Client: A tryptophan on the target, bacterial holo-[acyl-carrier-protein] synthase, lies against several residues of my starting nanobody.

The target sequence is: MIIGIGVDVCDISRWEAAVQRHPGMVRKMLTHTEAVMPARSQAARFAAKEALYKALGGGEGLSWQDCEVVTDGEAVRFELRGSLARRAEELGVRRVHLSLTHDAGVAVAMVVCEG

The starting nanobody is: QVQLQESGGGLVQAGGSLRLSCAASGRTFSIDVMGWFRQAPGKEREFVAAISWRGGMTNYADSVKGRFTISRDNAKNTVYLQMNSLKPEDTAVYYCAAESILSDDDSDFYWGQGTQVTVSS

Here is the predicted structure of the unmutated complex.
């Protein structure tokens, strides 16, 4: 059963500019591992986290640091912990599907939460 | 354009609490992230806390984790900073900030005018 779907897009150049304007704010929306990646990969991961929030139906007290997009071969997936793992469990989410792409200067992320 | 207006600053004794508010007006639909920064005399402006505009996702500077809580009231287009267990080193002008990251073709970043917080020992 699909519990929620989220999609988001992030302009790669806008992501880069935001990091330069507010590095303490913007870079901390990613985990340590994500923040050292190339800009297009960072933009994709931010879009992925915002898409995840939408797929979980929103909520309060959720931390960007409680999810990480990890690579597994050519695929990507979320690792959830803390606040986001608890939110997913509360909703009965058993699988989180993630797909990322980037083209034409934008990164796009789609998330499906399945119960 | 987005306008940000801070309020709630003042003088408080160490160990006390304050709640700051930042009301956003104008083209607020374009904002993706809001946050708080602070600047003590003679120091650079530093990050305090951020929250996604659509609510929920947060992050904090290490120096305020466990003491400060950022929150949002979607109905009022307002972001709050609840500051507990205040210390003299928290004394600063606190600024609200807004950033459009995900989708905006004419956005800049925005700052409020600042509100003074003074923590006496």
């Amino acid at each position: 059963m699909i519990i929620g779907i989220g999609v988001d897009v992030c302009d790669i150049s806008r992501w880069e500019a935001a990091v330069q304007r507010h590095p303490g704010m913007v870079r901390k929306m990613l985990t340590h591992t994500e923040a050292v990646m190339p800009a297009r990969s960072q933009a994709a991961r931010f879009a992925a986290k915002e898409a995840l929030y939408k797929a979980l139906g929103g909520g309060e007290g959720l931390s960007w640091q409680d999810c990480e997009v990890v690579t597994d071969g050519e695929a990507v997936r979320f690792e959830l912990r803390g606040s986001l793992a608890r939110r997913a469990e509360e909703l009965g989410v058993r699988r989180v599907h993630l797909s990322l792409t980037h083209d034409a200067g934008v990164a796009v992320a789609m998330v499906v939460c399945e119960g | 354009q987005v306008q940000l207006q801070e309020s709630g600053g003042g003088l408080v004794q160490a160990g006390g609490s304050l709640r700051l508010s930042c009301a956003a007006s104008g083209r607020t639909f374009s904002i993706d992230v809001m946050g708080w920064f602070r600047q003590a005399p003679g120091k650079e402006r530093e990050f305090v806390a951020a929250i996604s505009w659509r609510g929920g996702m947060t992050n904090y500077a290490d120096s305020v984790k466990g003491r400060f809580t950022i929150s949002r009231d979607n109905a009022k287009n307002t972001v709050y900073l609840q500051m507990n267990s205040l210390k003299p080193e928290d004394t600063a002008v606190y600024y609200c900030a807004a950033e459009s990251i995900l989708s905006d073709d004419d956005s800049d970043f925005y700052w409020g005018q600042g509100t003074q917080v003074t923590v006496s020992s």

How do they meet?

Consultant: That tryptophan is W64. The binder's CDR2 loop covers it and pairs with the target backbone at L62. CDR3 reaches the target's W15, R21 and F46, while the framework rests on its H22 and M25. Numbering is sequential along each chain, not an antibody scheme. All structures and outcomes here are computed, with no assay behind them.

Client: Take the binder substitutions V33A, I101L and D104S. V33 sits against the target's M25, M29 and W64, I101 against its W15, A18 and F46, and D104 grazes its R14. Would they change predicted binding?

Consultant: Yes, it is predicted to be far weaker, so the start stays. No reliable pose emerges. Alanine may leave a gap beside the methionines, but the three effects cannot be separated.

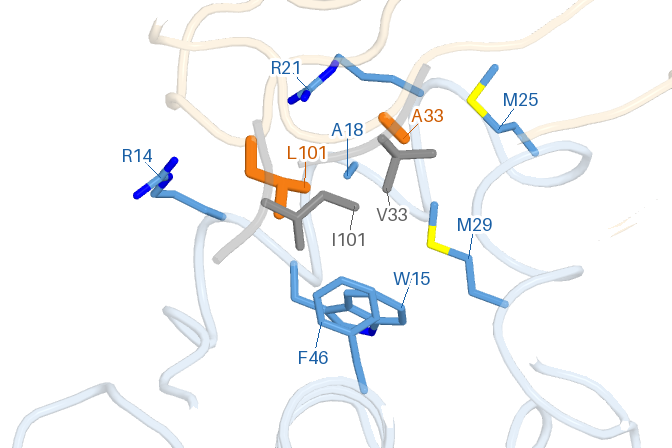
Binder I101L and V33A near target W15, M25, M29 and F46, with old side chains gray, new ones orange and target residues blue. Throughout, dashed lines are the polar contacts of just the one model drawn; a bond that most other predictions lack is treated as absent in the text.

Client: Where does I51Y, G56T and L102I stand relative to the start? I51 brushes target W64, G56 makes a backbone hydrogen bond with target L62, and L102 contacts target C10, F46 and E50.

Consultant: Far behind in the prediction, with no dependable placement. Threonine may not suit a turn shaped by glycine, though the other substitutions could also be responsible.

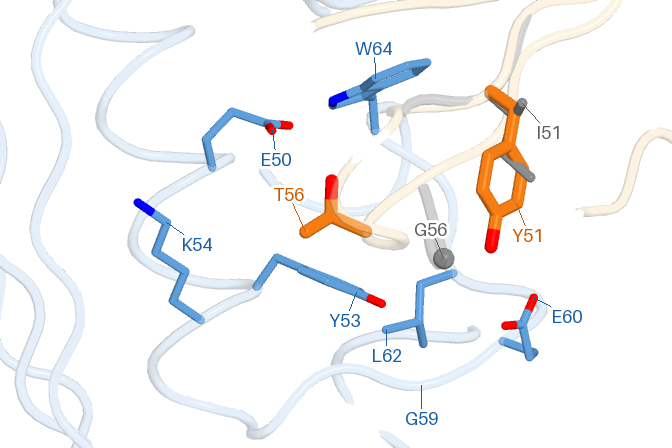
G56T and I51Y laid onto the earlier pose, near target Y53, L62 and W64.

Client: Does I51L, L102M and D104F retain less predicted affinity? L102 lies on target C10, F46 and E50, while I51 and D104 only skim the target.

Consultant: No, it is predicted to retain about the same, and is not kept. M102 only grazes target D11 and R14, F104 finds no steady partner, and binder S52 gains a hydrogen bond to target E50. The leucine's packing seems replaceable.

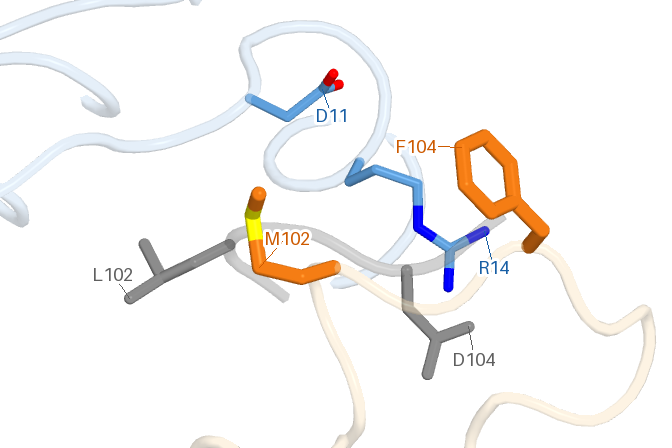
L102M and D104F near target D11 and R14, with the old binder laid onto the new pose.

Client: Would R54E, E99D and I101V bind any differently? R54's backbone bonds to target Y53, E99 has a salt bridge to target R21 and a hydrogen bond to H22, and I101 touches target W15, A18 and F46.

Consultant: No, modelled binding is essentially unchanged, so the start stands. E54 and D99 make only glancing contacts, and V101 meets target W15 and V26. Those polar bonds appear dispensable here.

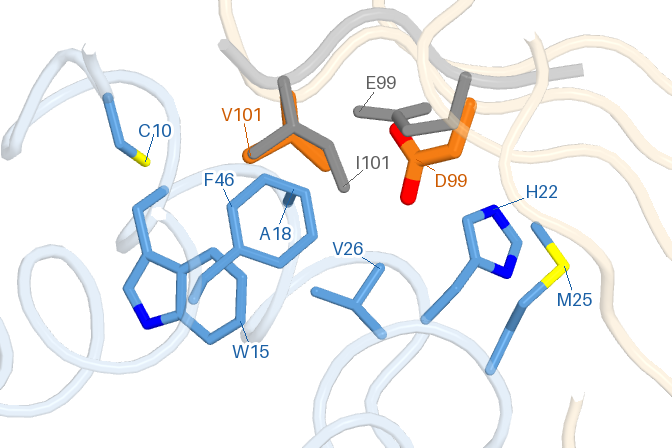
I101V and E99D beside target W15, A18, H22 and V26.

Client: Where does I101L alone stand, replacing the isoleucine against target W15, A18 and F46?

Consultant: Level with the start in predicted binding, and not adopted. Leucine still meets target W15 and F46, as suits a similarly sized hydrophobic residue. The first variant's loss therefore probably involves V33A, D104S or the combination.

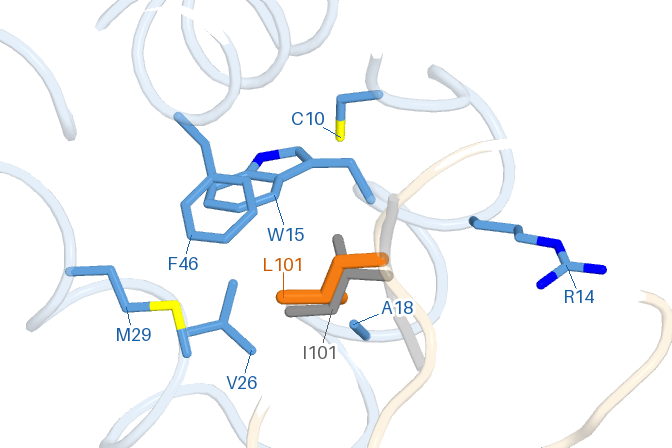
I101L beside target W15, A18 and F46.

Client: Does G56D retain less affinity? The glycine pairs backbone to backbone with target L62.

Consultant: Yes, it is predicted to retain less, and its pose is uncertain. Other variants lose that hydrogen bond harmlessly, so the likelier issue is that this turn needs glycine's small size or flexibility.

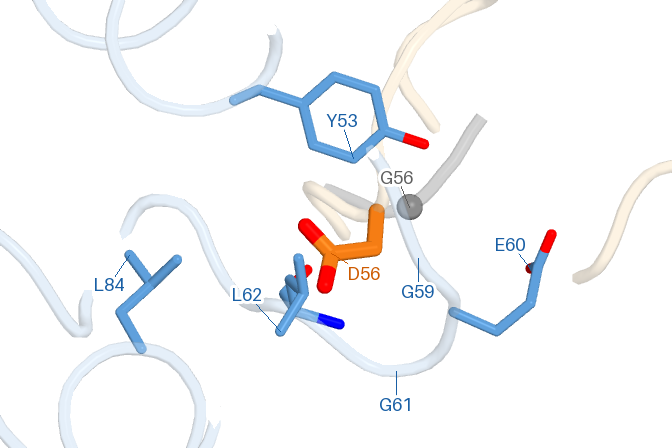
G56D laid onto the earlier pose, near target Y53, E60, G61 and L62.

Client: Would A50R with R54P alter binding? A50 rests on target M25, and R54's backbone bonds to target Y53.

Consultant: Yes, computed binding is far weaker, with no trustworthy pose. Arginine may crowd the methionine, or proline may distort CDR2.

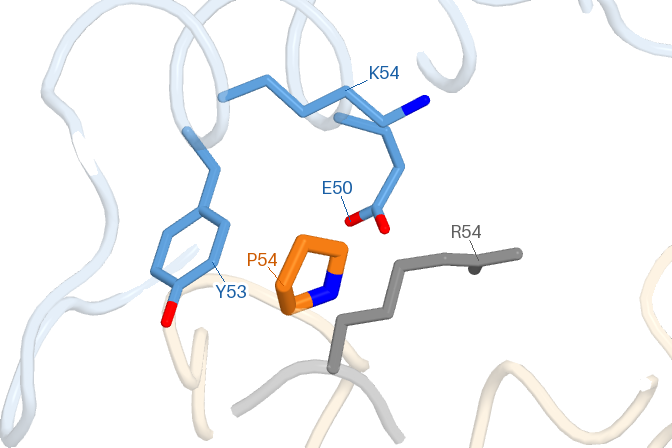
R54P laid onto the earlier pose, near target E50, Y53 and K54.

Client: Where does M57F, S103V and D104S stand? M57 lies among target K49, Y53, L62, W64 and L84, while S103 and D104 brush target R14.

Consultant: Ahead in predicted binding, making it the best design so far. F57 keeps those neighbors and adds target S63 and C67. V103 lies on target V9, C10 and D11, and S104's backbone bonds to target R14. A ring may fill the pocket better than methionine, but the credit belongs to the set.

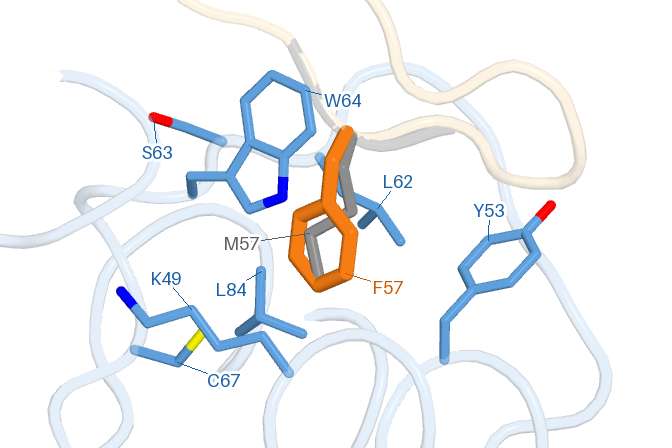
M57F among target K49, Y53, L62, W64, C67 and L84.

Client: Does adding E99L and I101L leave less affinity? Here E99 touches target A18 and M25 and pairs with R21, while I101 touches target W15, A18 and F46.

Consultant: No, it is predicted to hold more, and both carry forward. L99 rests on target A18 without the salt bridge. L101 contacts target C10, R14, W15 and F46 and bonds to D11's backbone. Since I101L alone is neutral in the starting design, E99L or the changed surroundings may help the loop settle.

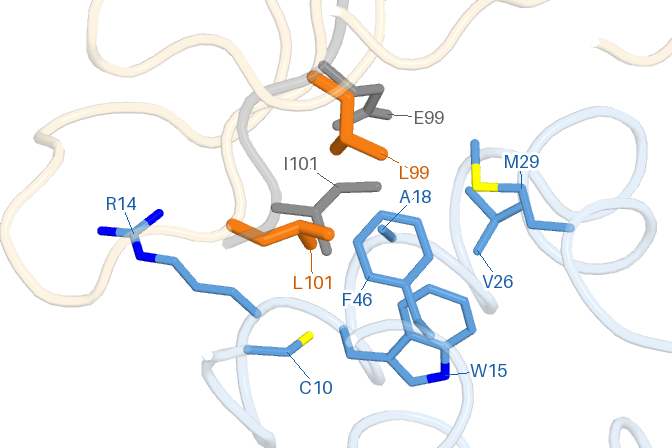
I101L and E99L near target C10, R14, W15, A18 and F46.

Client: Would V33F, L101I and V103S make a difference? V33 touches target M25, M29, F46 and W64, L101 has the contacts just described, and V103 touches target D11.

Consultant: Yes, expected binding is far weaker, and the binder cannot be placed reliably. Phenylalanine may be too bulky for valine's enclosed spot, although nothing isolates it.

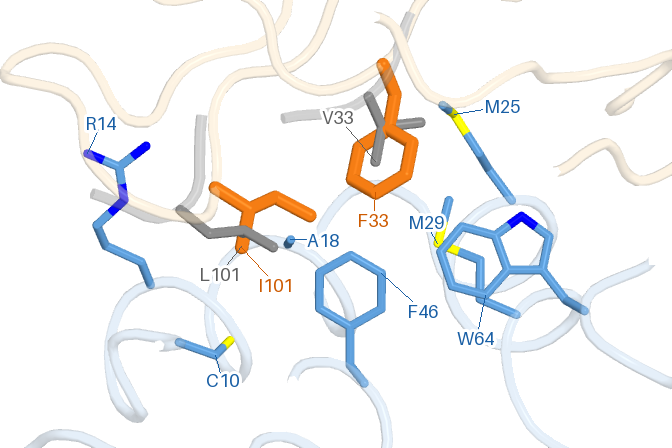
L101I and V33F near target R14, M25, M29, F46 and W64.

Client: Where does S104T stand? In the best design so far, S104 only skims target R14.

Consultant: Level in the prediction, so serine stays. Threonine makes no steady contact, suggesting that this side chain contributes little.

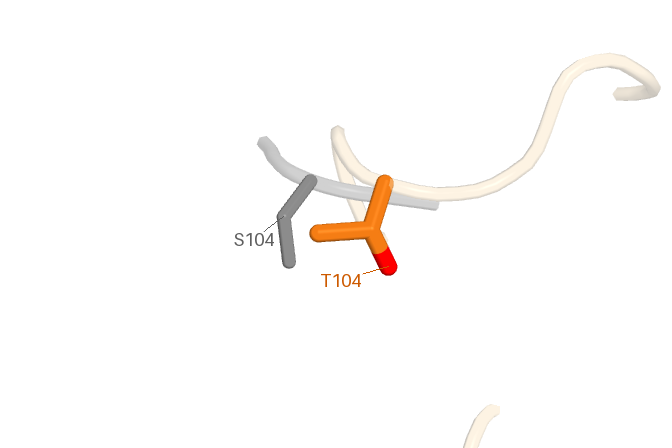
S104T, with no target residue close enough to be drawn.

Client: Does S104Y with F109P retain less affinity? S104 grazes target R14, and F109 lies on target H22 and M25.

Consultant: Yes, less by prediction. Y104 has no lasting partner, P109 contacts target R21 and H22, and binder L101 loses its packing against target R14. Proline may constrain CDR3 unfavorably, though the tyrosine could contribute.

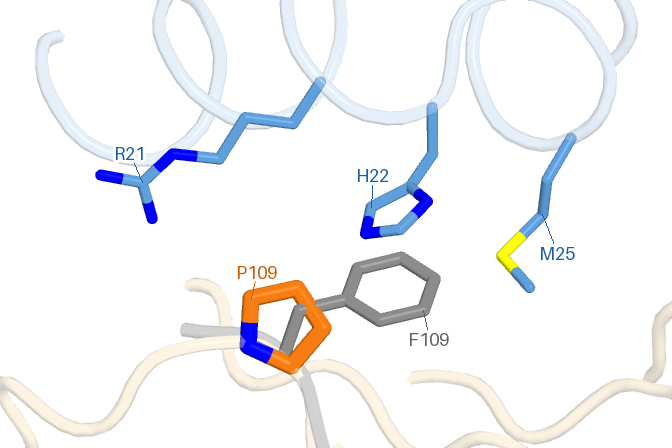
F109P beside target R21, H22 and M25.

Client: Would T58V change binding? Both the backbone and the hydroxyl of T58 bond to the backbone of target L62.

Consultant: No, predicted binding is essentially the same, and threonine stays. Valine keeps the backbone bond and touches target G61, while binder G56 gains backbone bonds to target G61 and L62. The pairing seems not to need the hydroxyl.

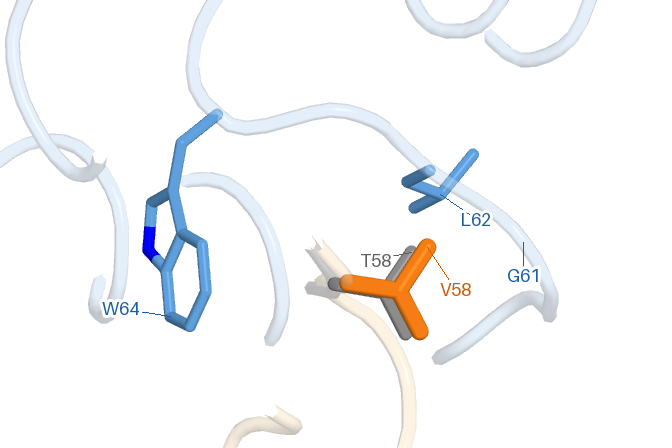
T58V beside target G61, L62 and W64.

Client: Where does T58Y, L101Y and V103A stand? T58 pairs with target L62, L101 sits among target C10, R14, W15 and F46, and both L101 and V103 contact target D11.

Consultant: Far behind in modelled binding. Y58 preserves the pairing, but Y101, against target W15, A18 and F46, loses the backbone bond to D11, and A103 merely brushes target R14. Tyrosine may be too large or polar for leucine's place, although it does not change alone.

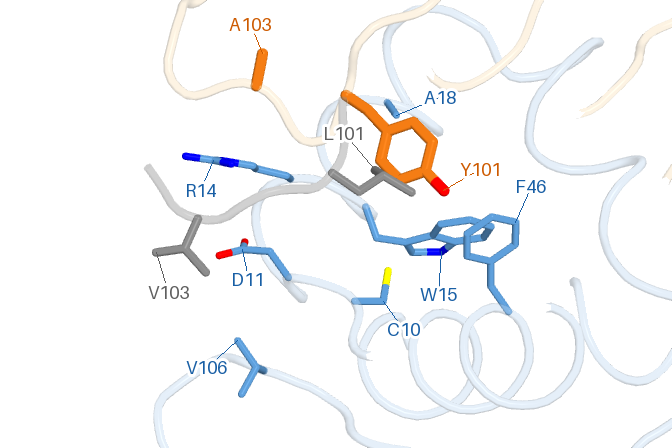
L101Y and V103A near target D11, R14, W15 and F46.

Client: Does F109E retain less affinity? The phenylalanine rests against target H22 and M25.

Consultant: No, it is predicted to hold more, and becomes the best design so far. E109 forms a salt bridge with target R21 and a hydrogen bond with H22. Binder D62 also gains a salt bridge to target K28. This single substitution earns the credit, probably because a carboxylate complements arginine and histidine better than a nonpolar ring does.

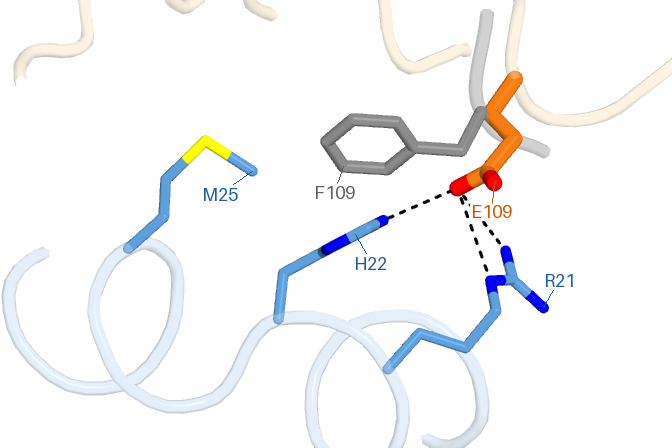
F109E beside target R21, H22 and M25.

Client: Would F57Y, S100I and L102S bind differently? F57 occupies the pocket lined by target K49, Y53, L62 and W64, while S100 and L102 hydrogen bond to target R14.

Consultant: Yes, more strongly in the prediction, and all three are kept. Y57 adds a hydrogen bond to target K49's backbone, I100 and S102 keep backbone bonds to target R14, and binder R54 settles against target Y53 and K54. The new hydroxyl plausibly anchors the ring, but its share is not isolated.

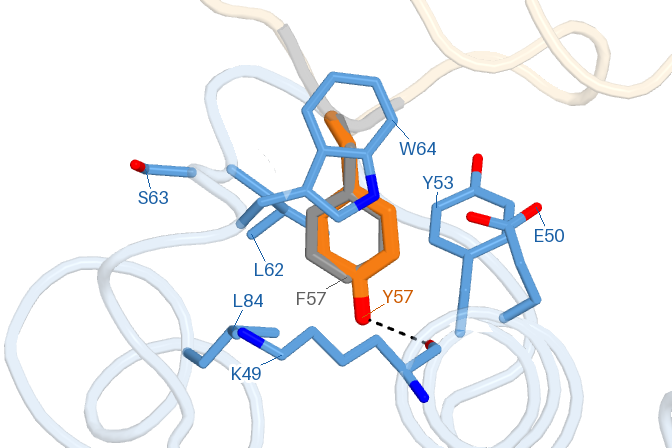
F57Y among target K49, E50, Y53, L62 and W64.

Client: Where does R54Y, I100E and L101E stand? R54 lies on target Y53 and K54, I100's backbone bonds to target R14, and L101 contacts target D11, R14, W15 and F46.

Consultant: Far behind in predicted binding. Y54 just grazes target Y53, E100 loses steady contact, and E101 only brushes target R14. Burying a charge against the target's W15 and F46 is probably costly even with arginine nearby, though all three substitutions may matter.

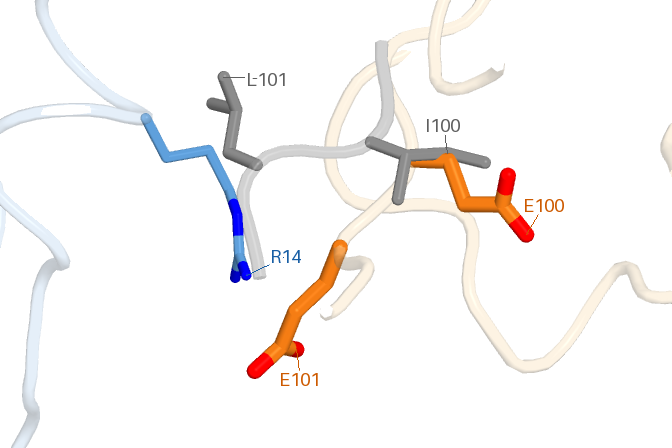
L101E and I100E near target R14, with the old binder laid onto the new pose.

Client: Does Y57N, N59Q and S107T retain less affinity? Y57 fills its pocket, N59 touches target K28 and W64 and bonds to M25's backbone, and S107's backbone bonds to target R14.

Consultant: Yes, far less is predicted. N57 bonds to target Y53 but no longer reaches K49, E50, L62 or L84. Q59 and T107 both lose their predecessors' hydrogen bonds. An underfilled pocket is a likely contributor.

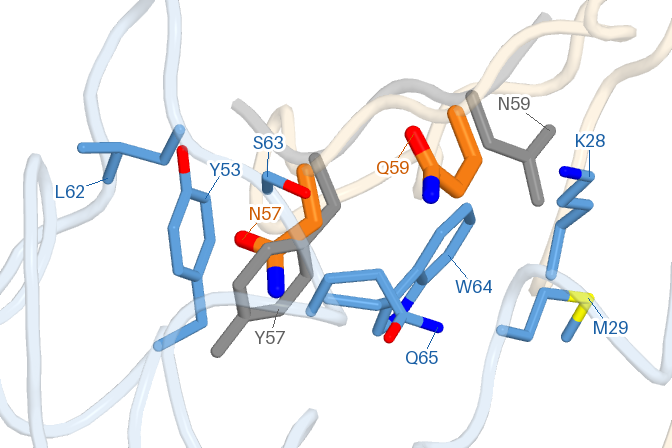
Y57N and N59Q near target K28, Y53, S63 and W64.

Client: Would G55L, Y57W and L101F change binding? G55's backbone bonds to target Y53, Y57 sits among target K49, Y53 and W64, and L101 lies on target R14, W15 and F46.

Consultant: Yes, computed binding is far weaker. W57 moves to target M25, V26, K28 and M29, still touching W64, while L55 takes over contacts with target K49, E50 and Y53. F101 keeps leucine's contacts, so the likelier trouble is added bulk rearranging CDR2.

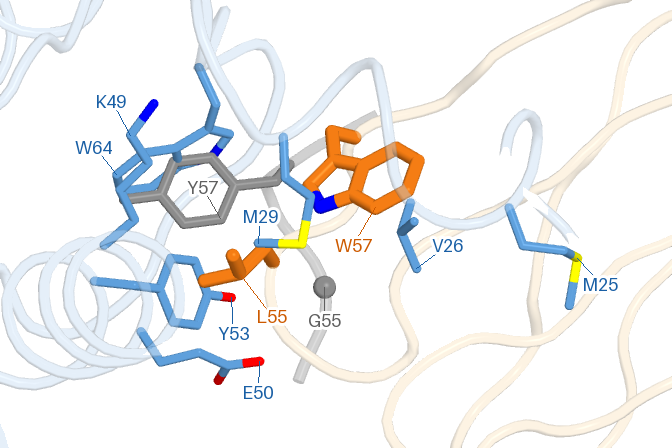
Y57W and G55L near target M25, M29, K49, Y53 and W64.

Client: Which design is best overall?

Consultant: The one carrying M57Y, E99L, S100I, I101L, L102S, S103V, D104S and F109E. It is predicted to bind far better than the start, with a confidently modelled interface.

Its sequence is: QVQLQESGGGLVQAGGSLRLSCAASGRTFSIDVMGWFRQAPGKEREFVAAISWRGGYTNYADSVKGRFTISRDNAKNTVYLQMNSLKPEDTAVYYCAALILSVSDDSDEYWGQGTQVTVSS

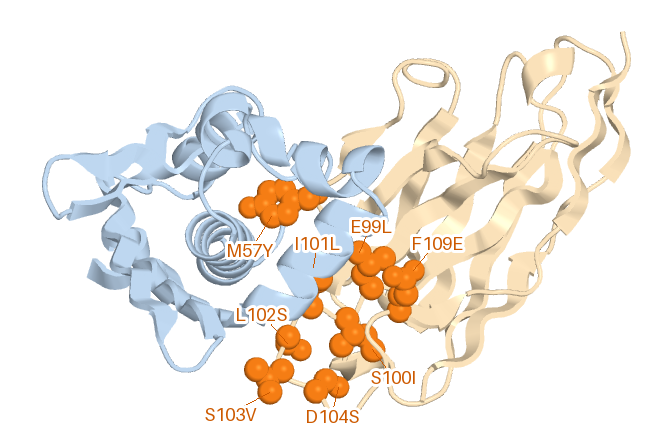
The whole final complex, with the target pale blue, the binder pale orange and side chains that differ from the start as orange spheres.

Client: What does this target want from a binder?

Consultant: The predictions favor two well-fitted anchors, both inferred largely from combined substitutions. Binder position 57 suits phenylalanine or tyrosine among target K49, Y53, L62 and W64. Position 101 suits a medium aliphatic side chain, such as leucine, against target W15 and F46. The clearest single gain is glutamate at binder 109, facing target R21 and H22.

They also favor backbone hydrogen bonds, from CDR2 to target L62 and from CDR3 to target R14, with glycine kept at binder 56. The binder's V33, F37, F47, A50 and L99 supply a hydrophobic cover for target M25 and M29, while binder positions 58 and 104 tolerate conservative changes.

The predictions disfavor aspartate at binder 56. Less certainly, because these come in groups, they argue against resizing 33, bulk at 50 or 55, proline at 54 or 109, asparagine or tryptophan at 57, and glutamate or tyrosine at 101.